Study Questions on a Minibinder for an Invasion Associated Locus B Family Protein

The target is an invasion associated locus B family protein from Frigidibacter.

Target sequence: MPVIPTTLRAAILILACSTAAPAQEAADPPQPQPPLWIIACSNETDPDELLCEVSQSIVMTAQNGQSQRVATLSFARAAGQADTQAFLALPLEVSLTEQAQIAVDGTERATFAWQSCDSSSCYATADVDEAWMAAMRAGTEMTAQFKARDQRDVSFAFQLRDFLRTEQMLP
Starting binder sequence: MEKYLRVEIDEETGEFEEVPLKEIKTYSGLAEVIKELIKSPRFVVEVSVAGDPDNDKIIEIILKALRRLQ

Predicted complex (target, then binder):
């Protein structure tokens, strides 16, 4: 086995299995389904505190086949704690004067507060209350709505498939 | 399709190790494997959740093992 020098970071990637959806009522055609959720755990901030998150990204593919991640929604919890914080990374060129709104299946659940932008994204956070968590566990689609800098309304849709199952796996 | 536990072992170079999930036999064995791959007291570990629920128990064992390493 290789001798591994000190590492500050580890990434676990479980390769997605292609699945067909046979023996169900008529539905979308069978096709490979990439994983929707990534679980990440880290103690980089505090070696005595494991912080775990589940995240979903939206990726846009250009006509030339290149892909770009344009939004990431994450939910983080320290191991053994009940409080959950949400993080949203959105593209540049957003209007920071209006908060991003979250709806689950058309019902408003939360408002994200802008924190900062860097050269890649603008970041916002929200606390997740019990009503929002319950809606996500039972829901189908969650939308983030915000204003672009030119005042256009923009909406990204996140799919809640497997959210309940994934969130319940957190320690 | 082979499923792997992927661990980044050098943040600066992006070097990583992959451990086939089929080689993980017990909870104690999993924790020992992760401990050998992660020799730093600080780490980041990511797990992709596929649409296949057969892996859920293995993922839960991985996450519990990470909790014991801190």
């Amino acid at each position: 086995m290789p001798v591994i020098p000190t590492t500050l970071r580890a990434a676990i990637l479980i390769l997605a299995c292609s699945t067909a959806a046979p023996a169900q009522e008529a539905a979308d055609p069978p096709q490979p389904q990439p994983p929707l959720w990534i679980i990440a755990c880290s103690n980089e901030t505090d070696p005595d505190e494991l912080l775990c998150e589940v995240s979903q990204s939206i990726v846009m593919t250009a006509q030339n086949g290149q892909s770009q991640r344009v939004a990431t929604l994450s939910f983080a919890r320290a191991a053994g704690q009940a409080d959950t914080q949400a993080f949203l990374a959105l593209p540049l060129e957003v209007s920071l004067t209006e908060q991003a709104q979250i709806a689950v299946d058309g019902t408003e659940r939360a408002t994200f507060a802008w924190q900062s932008c860097d050269s890649s994204s603008c970041y916002a956070t929200a606390d997740v209350d019990e009503a929002w968590m319950a809606a996500m566990r039972a829901g189908t689609e969650m939308t983030a709505q915000f204003k672009a800098r030119d005042q256009r309304d923009v909406s990204f849709a996140f799919q809640l498939r497997d959210f309940l199952r994934t969130e319940q796996m957190l320690p | 399709m082979e499923k792997y536990l992927r661990v980044e072992i050098d943040e600066e170079t992006g070097e990583f190790e992959e451990v086939p999930l089929k080689e993980i036999k017990t909870y104690s064995g999993l924790a020992e494997v992760i401990k050998e791959l992660i020799k730093s007291p600080r780490f980041v570990v990511e797990v992709s959740v596929a649409g296949d629920p057969d892996n859920d128990k293995i993922i839960e064992i991985i996450l519990k093992a990470l909790r014991r390493l801190q």

Every structure and every binding change described here was computed by a model scoring predicted interfaces; nothing was measured.

1. I'm deciding whether to order the candidate with L to Q at position 63 of the binder. Is it predicted to bind the target better or worse than the starting design, which is the first running best? Worse; predicted binding drops, and the starting design remains the running best. L63 sits on the binder's third helix, where its side chain rests against I39, M169 and P171 of the target. With Q63 the model gives no pose it can trust, so any new contacts are unknown. A likely reason is polarity: glutamine's amide is a poor match for a mostly greasy patch that leucine fills comfortably.

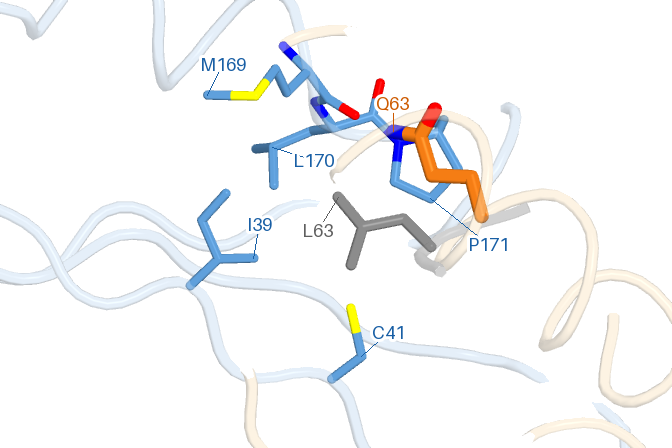
Position 63 of the binder with L changed to Q, the variant laid onto the earlier pose: old side chain gray, new one orange, and target residues I39, C41, M169, L170 and P171 blue. Throughout, dashed lines are the polar contacts of just the one model drawn; the discussion ignores those that don't recur across predictions.

2. Is there any predicted binding benefit from E to K at position 60? Yes, a predicted benefit, and K60 joins the running best. This residue lies on the same helix, one turn before L63. Both the old glutamate and the new lysine lie against the target's M169, so the substitution reverses the charge without changing the listed partner. The pose shifts a little, and the binder's S48 loses its contact with the target's P35. These contacts don't explain the gain. What they do show is that a long side chain of either charge can reach M169.

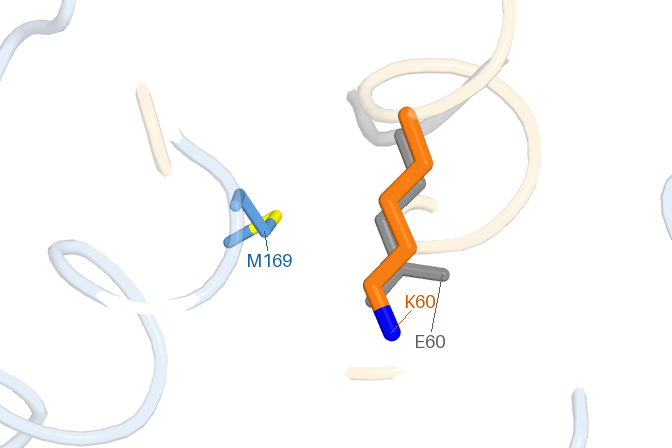
Position 60 with E changed to K, the old binder laid onto the new pose, beside M169 of the target.

3. May I ask whether a candidate with three substitutions, V to A at position 19, L to I at position 37 and L to R at position 66, is predicted to bind less or more avidly than the running best? Far less avidly, by the model's estimate, so all three are dropped. V19, on the second strand, and L37, on the second helix, have no steady contact with the target. L66, on the third helix, touches the target's C41. The variant's pose is too uncertain to read. Putting a charged arginine in place of an oily leucine at the interface may well hurt, but the three substitutions came together and none can be blamed alone.

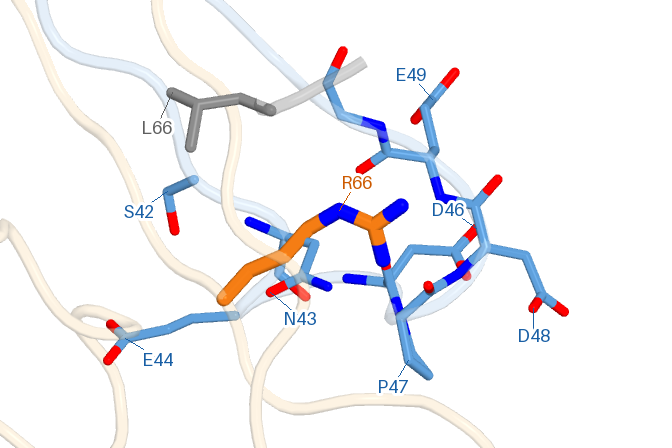
Position 66 with L changed to R, the variant laid onto the earlier pose, with target residues S42, N43, E44, D46, P47, D48, E49 and L50.

4. I'm deciding whether to order the candidate with V to Y at position 47. Does the model expect better or worse binding than the running best? Much worse; predicted binding falls sharply, and V47 stays. This residue is in the middle of the binder's third strand, which pairs with a target strand: the backbones of V47 and the target's I39 hydrogen-bond to each other. Once tyrosine is in place, the model no longer offers a dependable pose, so it is unclear whether that pairing survives. Size is a plausible reason, since tyrosine is far bulkier than valine and may not fit this version of the interface.

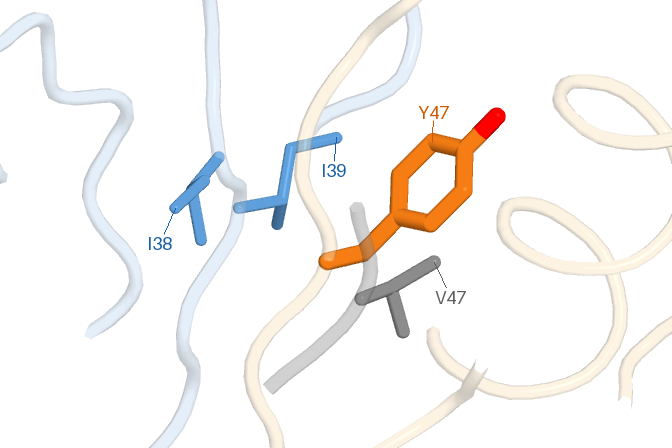
Position 47 with V changed to Y, the variant laid onto the earlier pose, near I38 and I39 of the target.

5. Is there any predicted benefit from combining R to A at position 42, V to Y at position 47, P to E at position 53 and Q to L at position 70? Yes, a predicted benefit, and all four substitutions enter the running best. In the loop before the third strand, R42 had hydrogen-bonded to the backbone of the target's E44 and lain against E44 and P47; the small A42 keeps only the touch on E44. Y47 retains its backbone pairing with I39 and now also reaches M169. At the start of the third helix, E53 makes only slight contact with the target's R165, as P53 did. Near the binder's end, L70 covers N43 as well as L50, where Q70 met only L50. The gain belongs to the set, because no single substitution was isolated. Still, the same tyrosine that fared badly alone is tolerated in this company, so its effect seems to depend on its surroundings.

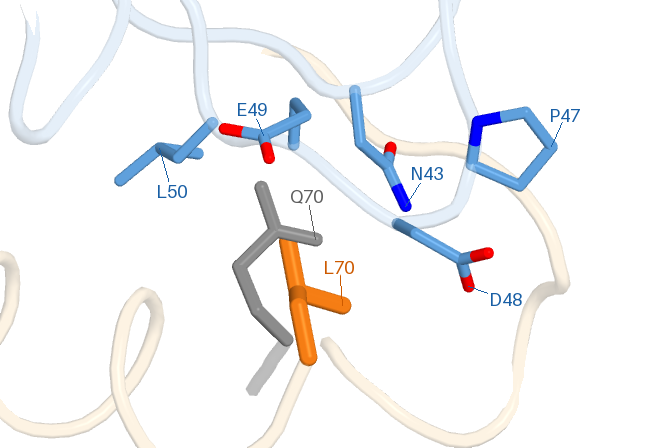
Position 70 with Q changed to L, near N43, P47, D48, E49 and L50 of the target.

6. May I ask whether the candidate with V to I at position 44 is predicted to bind less or more avidly than the running best? About equally avidly, according to the model, so V44 is kept. The residue opens the third strand and rests on S42 and E44 of the target. Isoleucine touches the same two residues, though the pose moves slightly. The likely reason is similarity: both side chains are branched and greasy, and they differ by a single carbon.

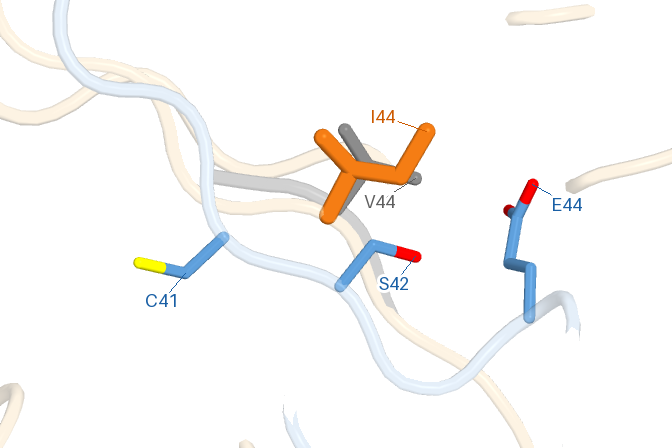
Position 44 with V changed to I, near C41, S42 and E44 of the target.

7. I'm deciding whether to order the candidate with E to Y at position 18. Is it predicted to be better or worse than the running best? Worse; predicted binding drops, and E18 stays. This residue is on the binder's second strand, where the glutamate leans on I12 of the target. Tyrosine trades that contact for two others, I14 and L15, which sounds like a good exchange for an aromatic ring. Yet the pose shifts, and the binder's V45 loses its side-chain contact with the target's C41. The contacts don't settle why the result is worse, and the case shows that a longer list of greasy neighbors doesn't guarantee a better prediction.

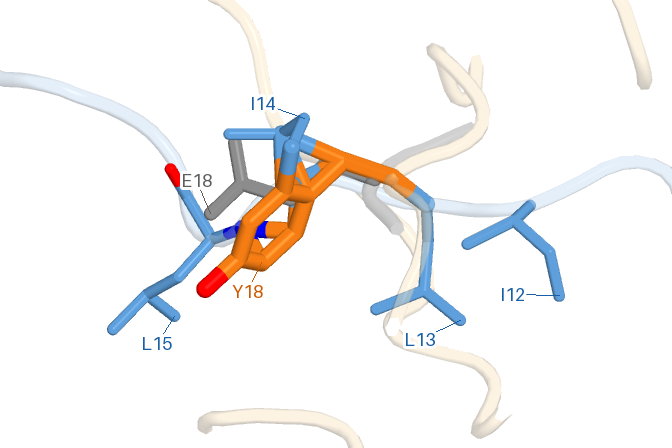
Position 18 with E changed to Y, the old binder laid onto the new pose, near I12, L13, I14 and L15 of the target.

8. Is there any predicted benefit from I to M at position 9, D to H at position 56 and L to A at position 70, made together? None; the trio is a large predicted liability and is set aside. I9, in a loop, only brushes the target's V3 and I4. D56, on the third helix, forms a salt bridge with the target's R165 and also touches M169. L70 covers N43 and L50. The model can't place the variant reliably, so the replacement contacts are unknown. Losing the negative charge opposite R165 is one plausible cause, but the trial can't separate it from the other two substitutions.

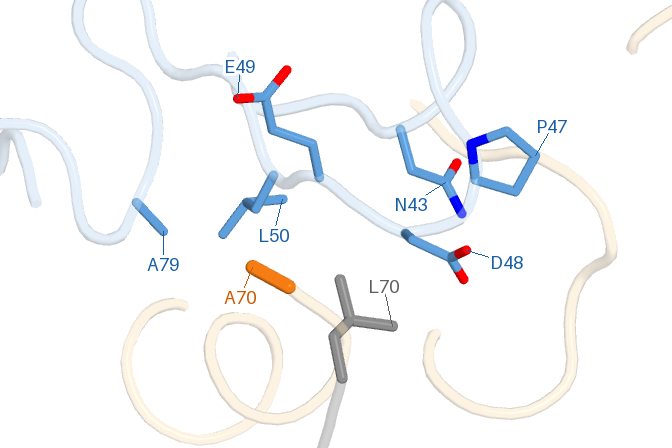
Position 70 with L changed to A, near N43, P47, D48, E49, L50 and A79 of the target.

9. May I ask whether the candidate with D to T at position 52 is predicted to bind less or more avidly than the running best? Far less avidly, in the model's view, so D52 remains. It sits in the loop leading into the third helix, with only a slight touch on the target's R165. T52 actually gains a hydrogen bond from its backbone to R165, while the shifted pose costs V45 its side-chain contact with C41. A possible reason is charge: aspartate is negative beside a positive arginine, and threonine is neutral. The new hydrogen bond evidently doesn't make up the difference.

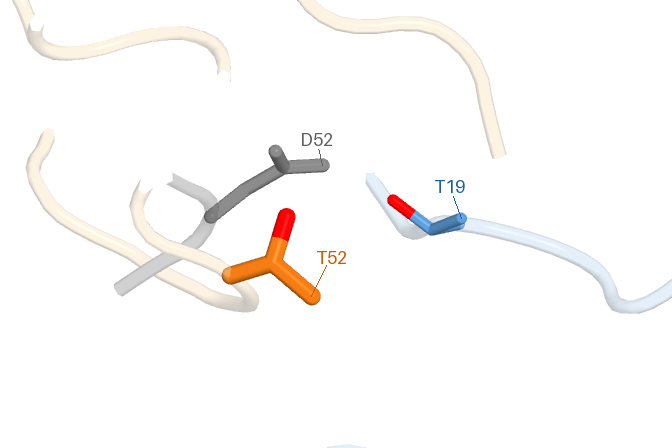
Position 52 with D changed to T, the old binder laid onto the new pose, with T19 of the target.

10. I'm deciding whether to order the candidate with V to M at position 45. Does the model favor it over the running best or not? It doesn't; predicted binding falls steeply, and V45 stays. The residue is on the third strand, paired backbone to backbone with the target's C41 and touching it with its side chain. Methionine keeps both contacts, but the pose shifts and L70 loses its hold on N43. Perhaps the longer, more flexible side chain fits less neatly than compact valine, though the contacts alone hardly account for so large a drop.

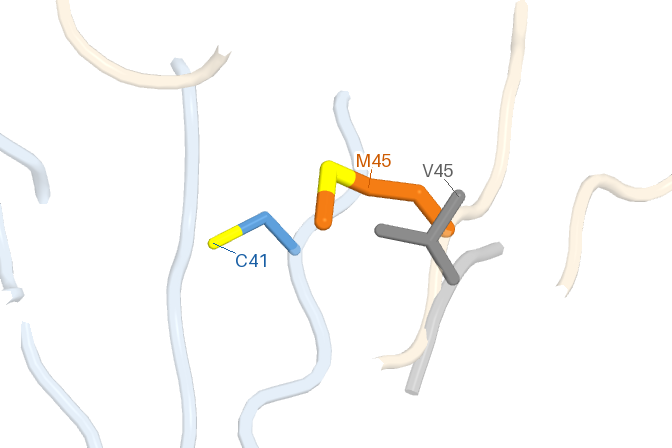
Position 45 with V changed to M, near C41 of the target.

11. Is there any predicted benefit from M to S at position 1? Yes, a predicted benefit, and S1 is carried forward. M1 is the binder's first residue, in a loose end that lies against P32 of the target; S1 has no steady contact there at all. Elsewhere the pose rearranges. F43 now touches S42, the backbone of D52 hydrogen-bonds to R165, and I59 reaches I39. In exchange, V44 loses S42, V45 loses its side-chain contact with C41, and Y47 loses M169. With gains and losses so mixed, the contacts give no clear reason, but the methionine's contact was evidently not essential.

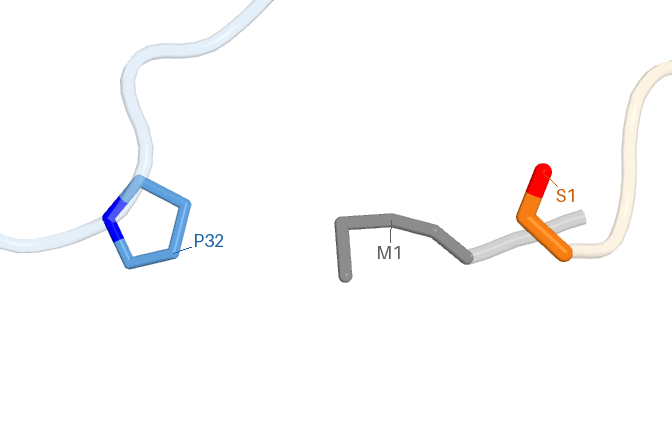
Position 1 with M changed to S, near P32 of the target.

12. May I ask whether the candidate with G to Q at position 51 is predicted to bind less or more avidly than the running best? Far less avidly, the model suggests, so G51 is kept. This glycine is in the loop after the third strand, just grazing the target's D162 and R165. The variant has no pose worth interpreting. Size is the likeliest reason: glycine has no side chain beyond a hydrogen, and glutamine brings a long one into a spot already close to the target.

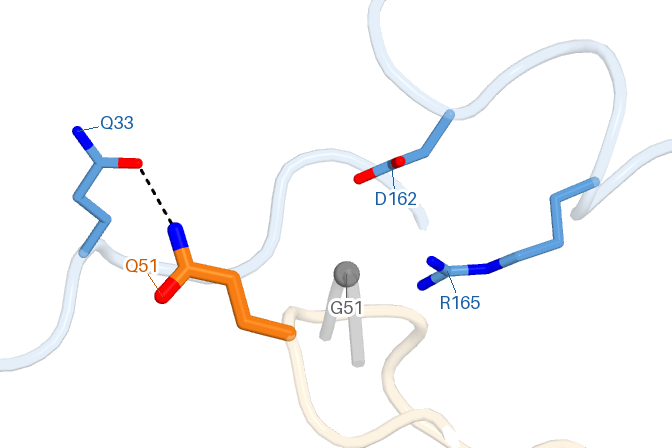
Position 51 with G changed to Q, near Q33, D162 and R165 of the target.

13. I'm deciding whether to order the candidate that combines E to I at position 8, F to M at position 43, E to M at position 46 and I to P at position 59. Better or worse than the running best? Much worse by prediction, and none of the four is kept. E8, on the first strand, places a negative charge near the target's own negative E44. F43 hydrogen-bonds through its backbone to S42 and N43, while its ring covers S42, N43 and L50. E46 lies along I38 and A40, and I59 rests on I39 and M169. No trustworthy pose comes back. Proline commonly disrupts helices, so I59P is a reasonable suspect, but the four substitutions were never separated.

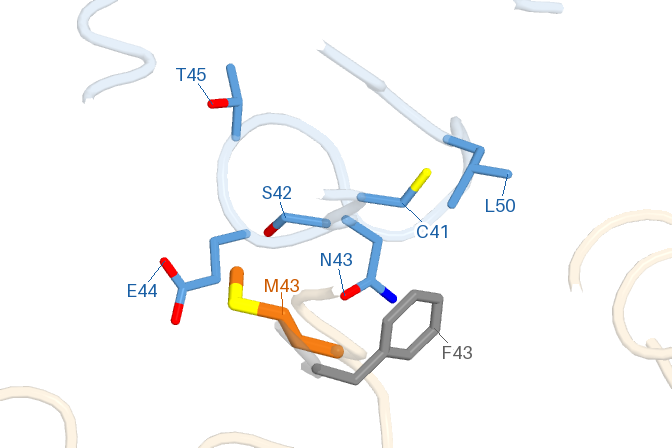
Position 43 with F changed to M, the variant laid onto the earlier pose, near C41, S42, N43, E44, T45 and L50 of the target.

14. Is there any predicted benefit from S to P at position 48? None; it is a large predicted liability, and S48 stays. The residue is near the end of the third strand, against the target's P35, and proline keeps that contact. Around it, Y47 gains I39 and M169 and V49 gains R165, but F43 loses S42, E46 loses I38 and V49 loses I39. Proline's rigid ring often suits strands poorly, which may be why neighbors on both sides are disturbed.

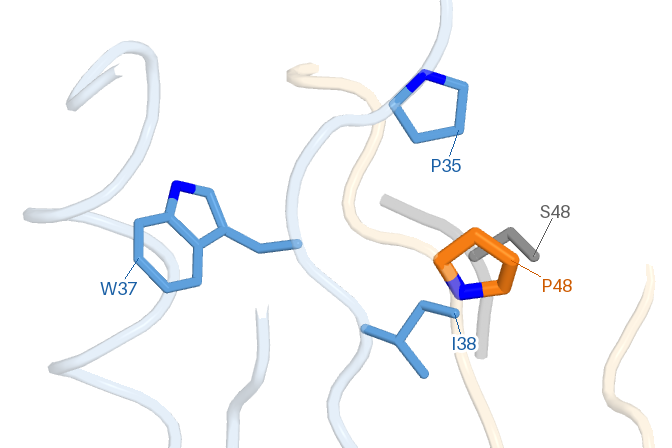
Position 48 with S changed to P, the old binder laid onto the new pose, near P35, W37 and I38 of the target.

15. May I ask whether the candidate with K to S at position 22, I to V at position 59 and R to A at position 67 is predicted to bind less or more avidly than the running best? More avidly, by prediction, and all three are adopted. Position 22, on the first helix, has no steady target contact before or after. V59 still rests on M169 but gives up I39. A67, on the third helix, settles against P171, where R67 had only grazed L50 and P171. V44 regains S42, Y47 regains M169 and V49 adds T166, while F43 loses S42, the backbone of D52 loses R165 and L66 loses C41. Small, uncharged alanine may suit the space beside proline, but the gain can't be assigned to any one substitution.

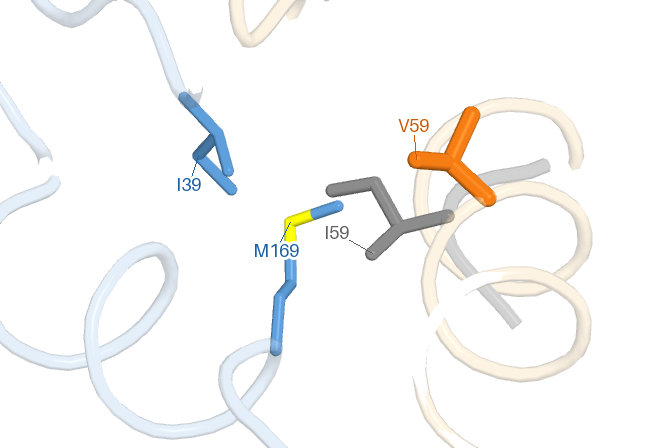
Position 59 with I changed to V, near I39 and M169 of the target.

This last candidate is the overall best, and the model predicts that it binds far better than the starting design.

Final binder sequence: SEKYLRVEIDEETGEFEEVPLSEIKTYSGLAEVIKELIKSPAFVVEYSVAGDEDNDKIVKIILKALARLL

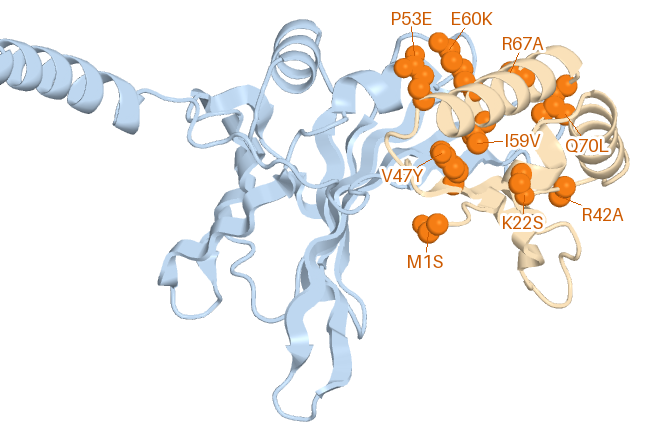
The whole final complex, with the target pale blue, the binder pale orange, and the side chains that differ from the start shown as orange spheres.

What does this target want from a binder, as far as the predictions go? First, a strand to pair with its own. Binder positions 43, 45, 47 and 49 hydrogen-bond backbone to backbone with the target's N43, C41, I39 and W37. The predictions favor compact valine at 45 over methionine, accept valine or isoleucine at 44, and favor serine over proline at 48. Tyrosine at 47 works only alongside other changes. F43, which covers N43 and L50, looks worth keeping, though its replacement was tried only in a group.

Second, a helix with a greasy face. Leucine at 63 meets C41 and P171 and is favored over polar glutamine. Valine at 59 and lysine at 60 rest on M169, and lysine at 60 is favored over glutamate. K60 and K64 also reach the backbones of Q168 and L170 with their side chains, and A67 sits against P171. Leucine at 70 covers N43 and L50.

Third, negative charge near R165. D56 forms a salt bridge with it, and the predictions favor keeping D52, though the evidence for D56 comes from a grouped trial.

The predictions advise against bulk at G51 and tyrosine at 18. More tentatively, they caution against proline at 59 and arginine at 66, which were tested only in company. Finally, a contact is not valuable just because it exists: losing the one at position 1 came with a predicted gain.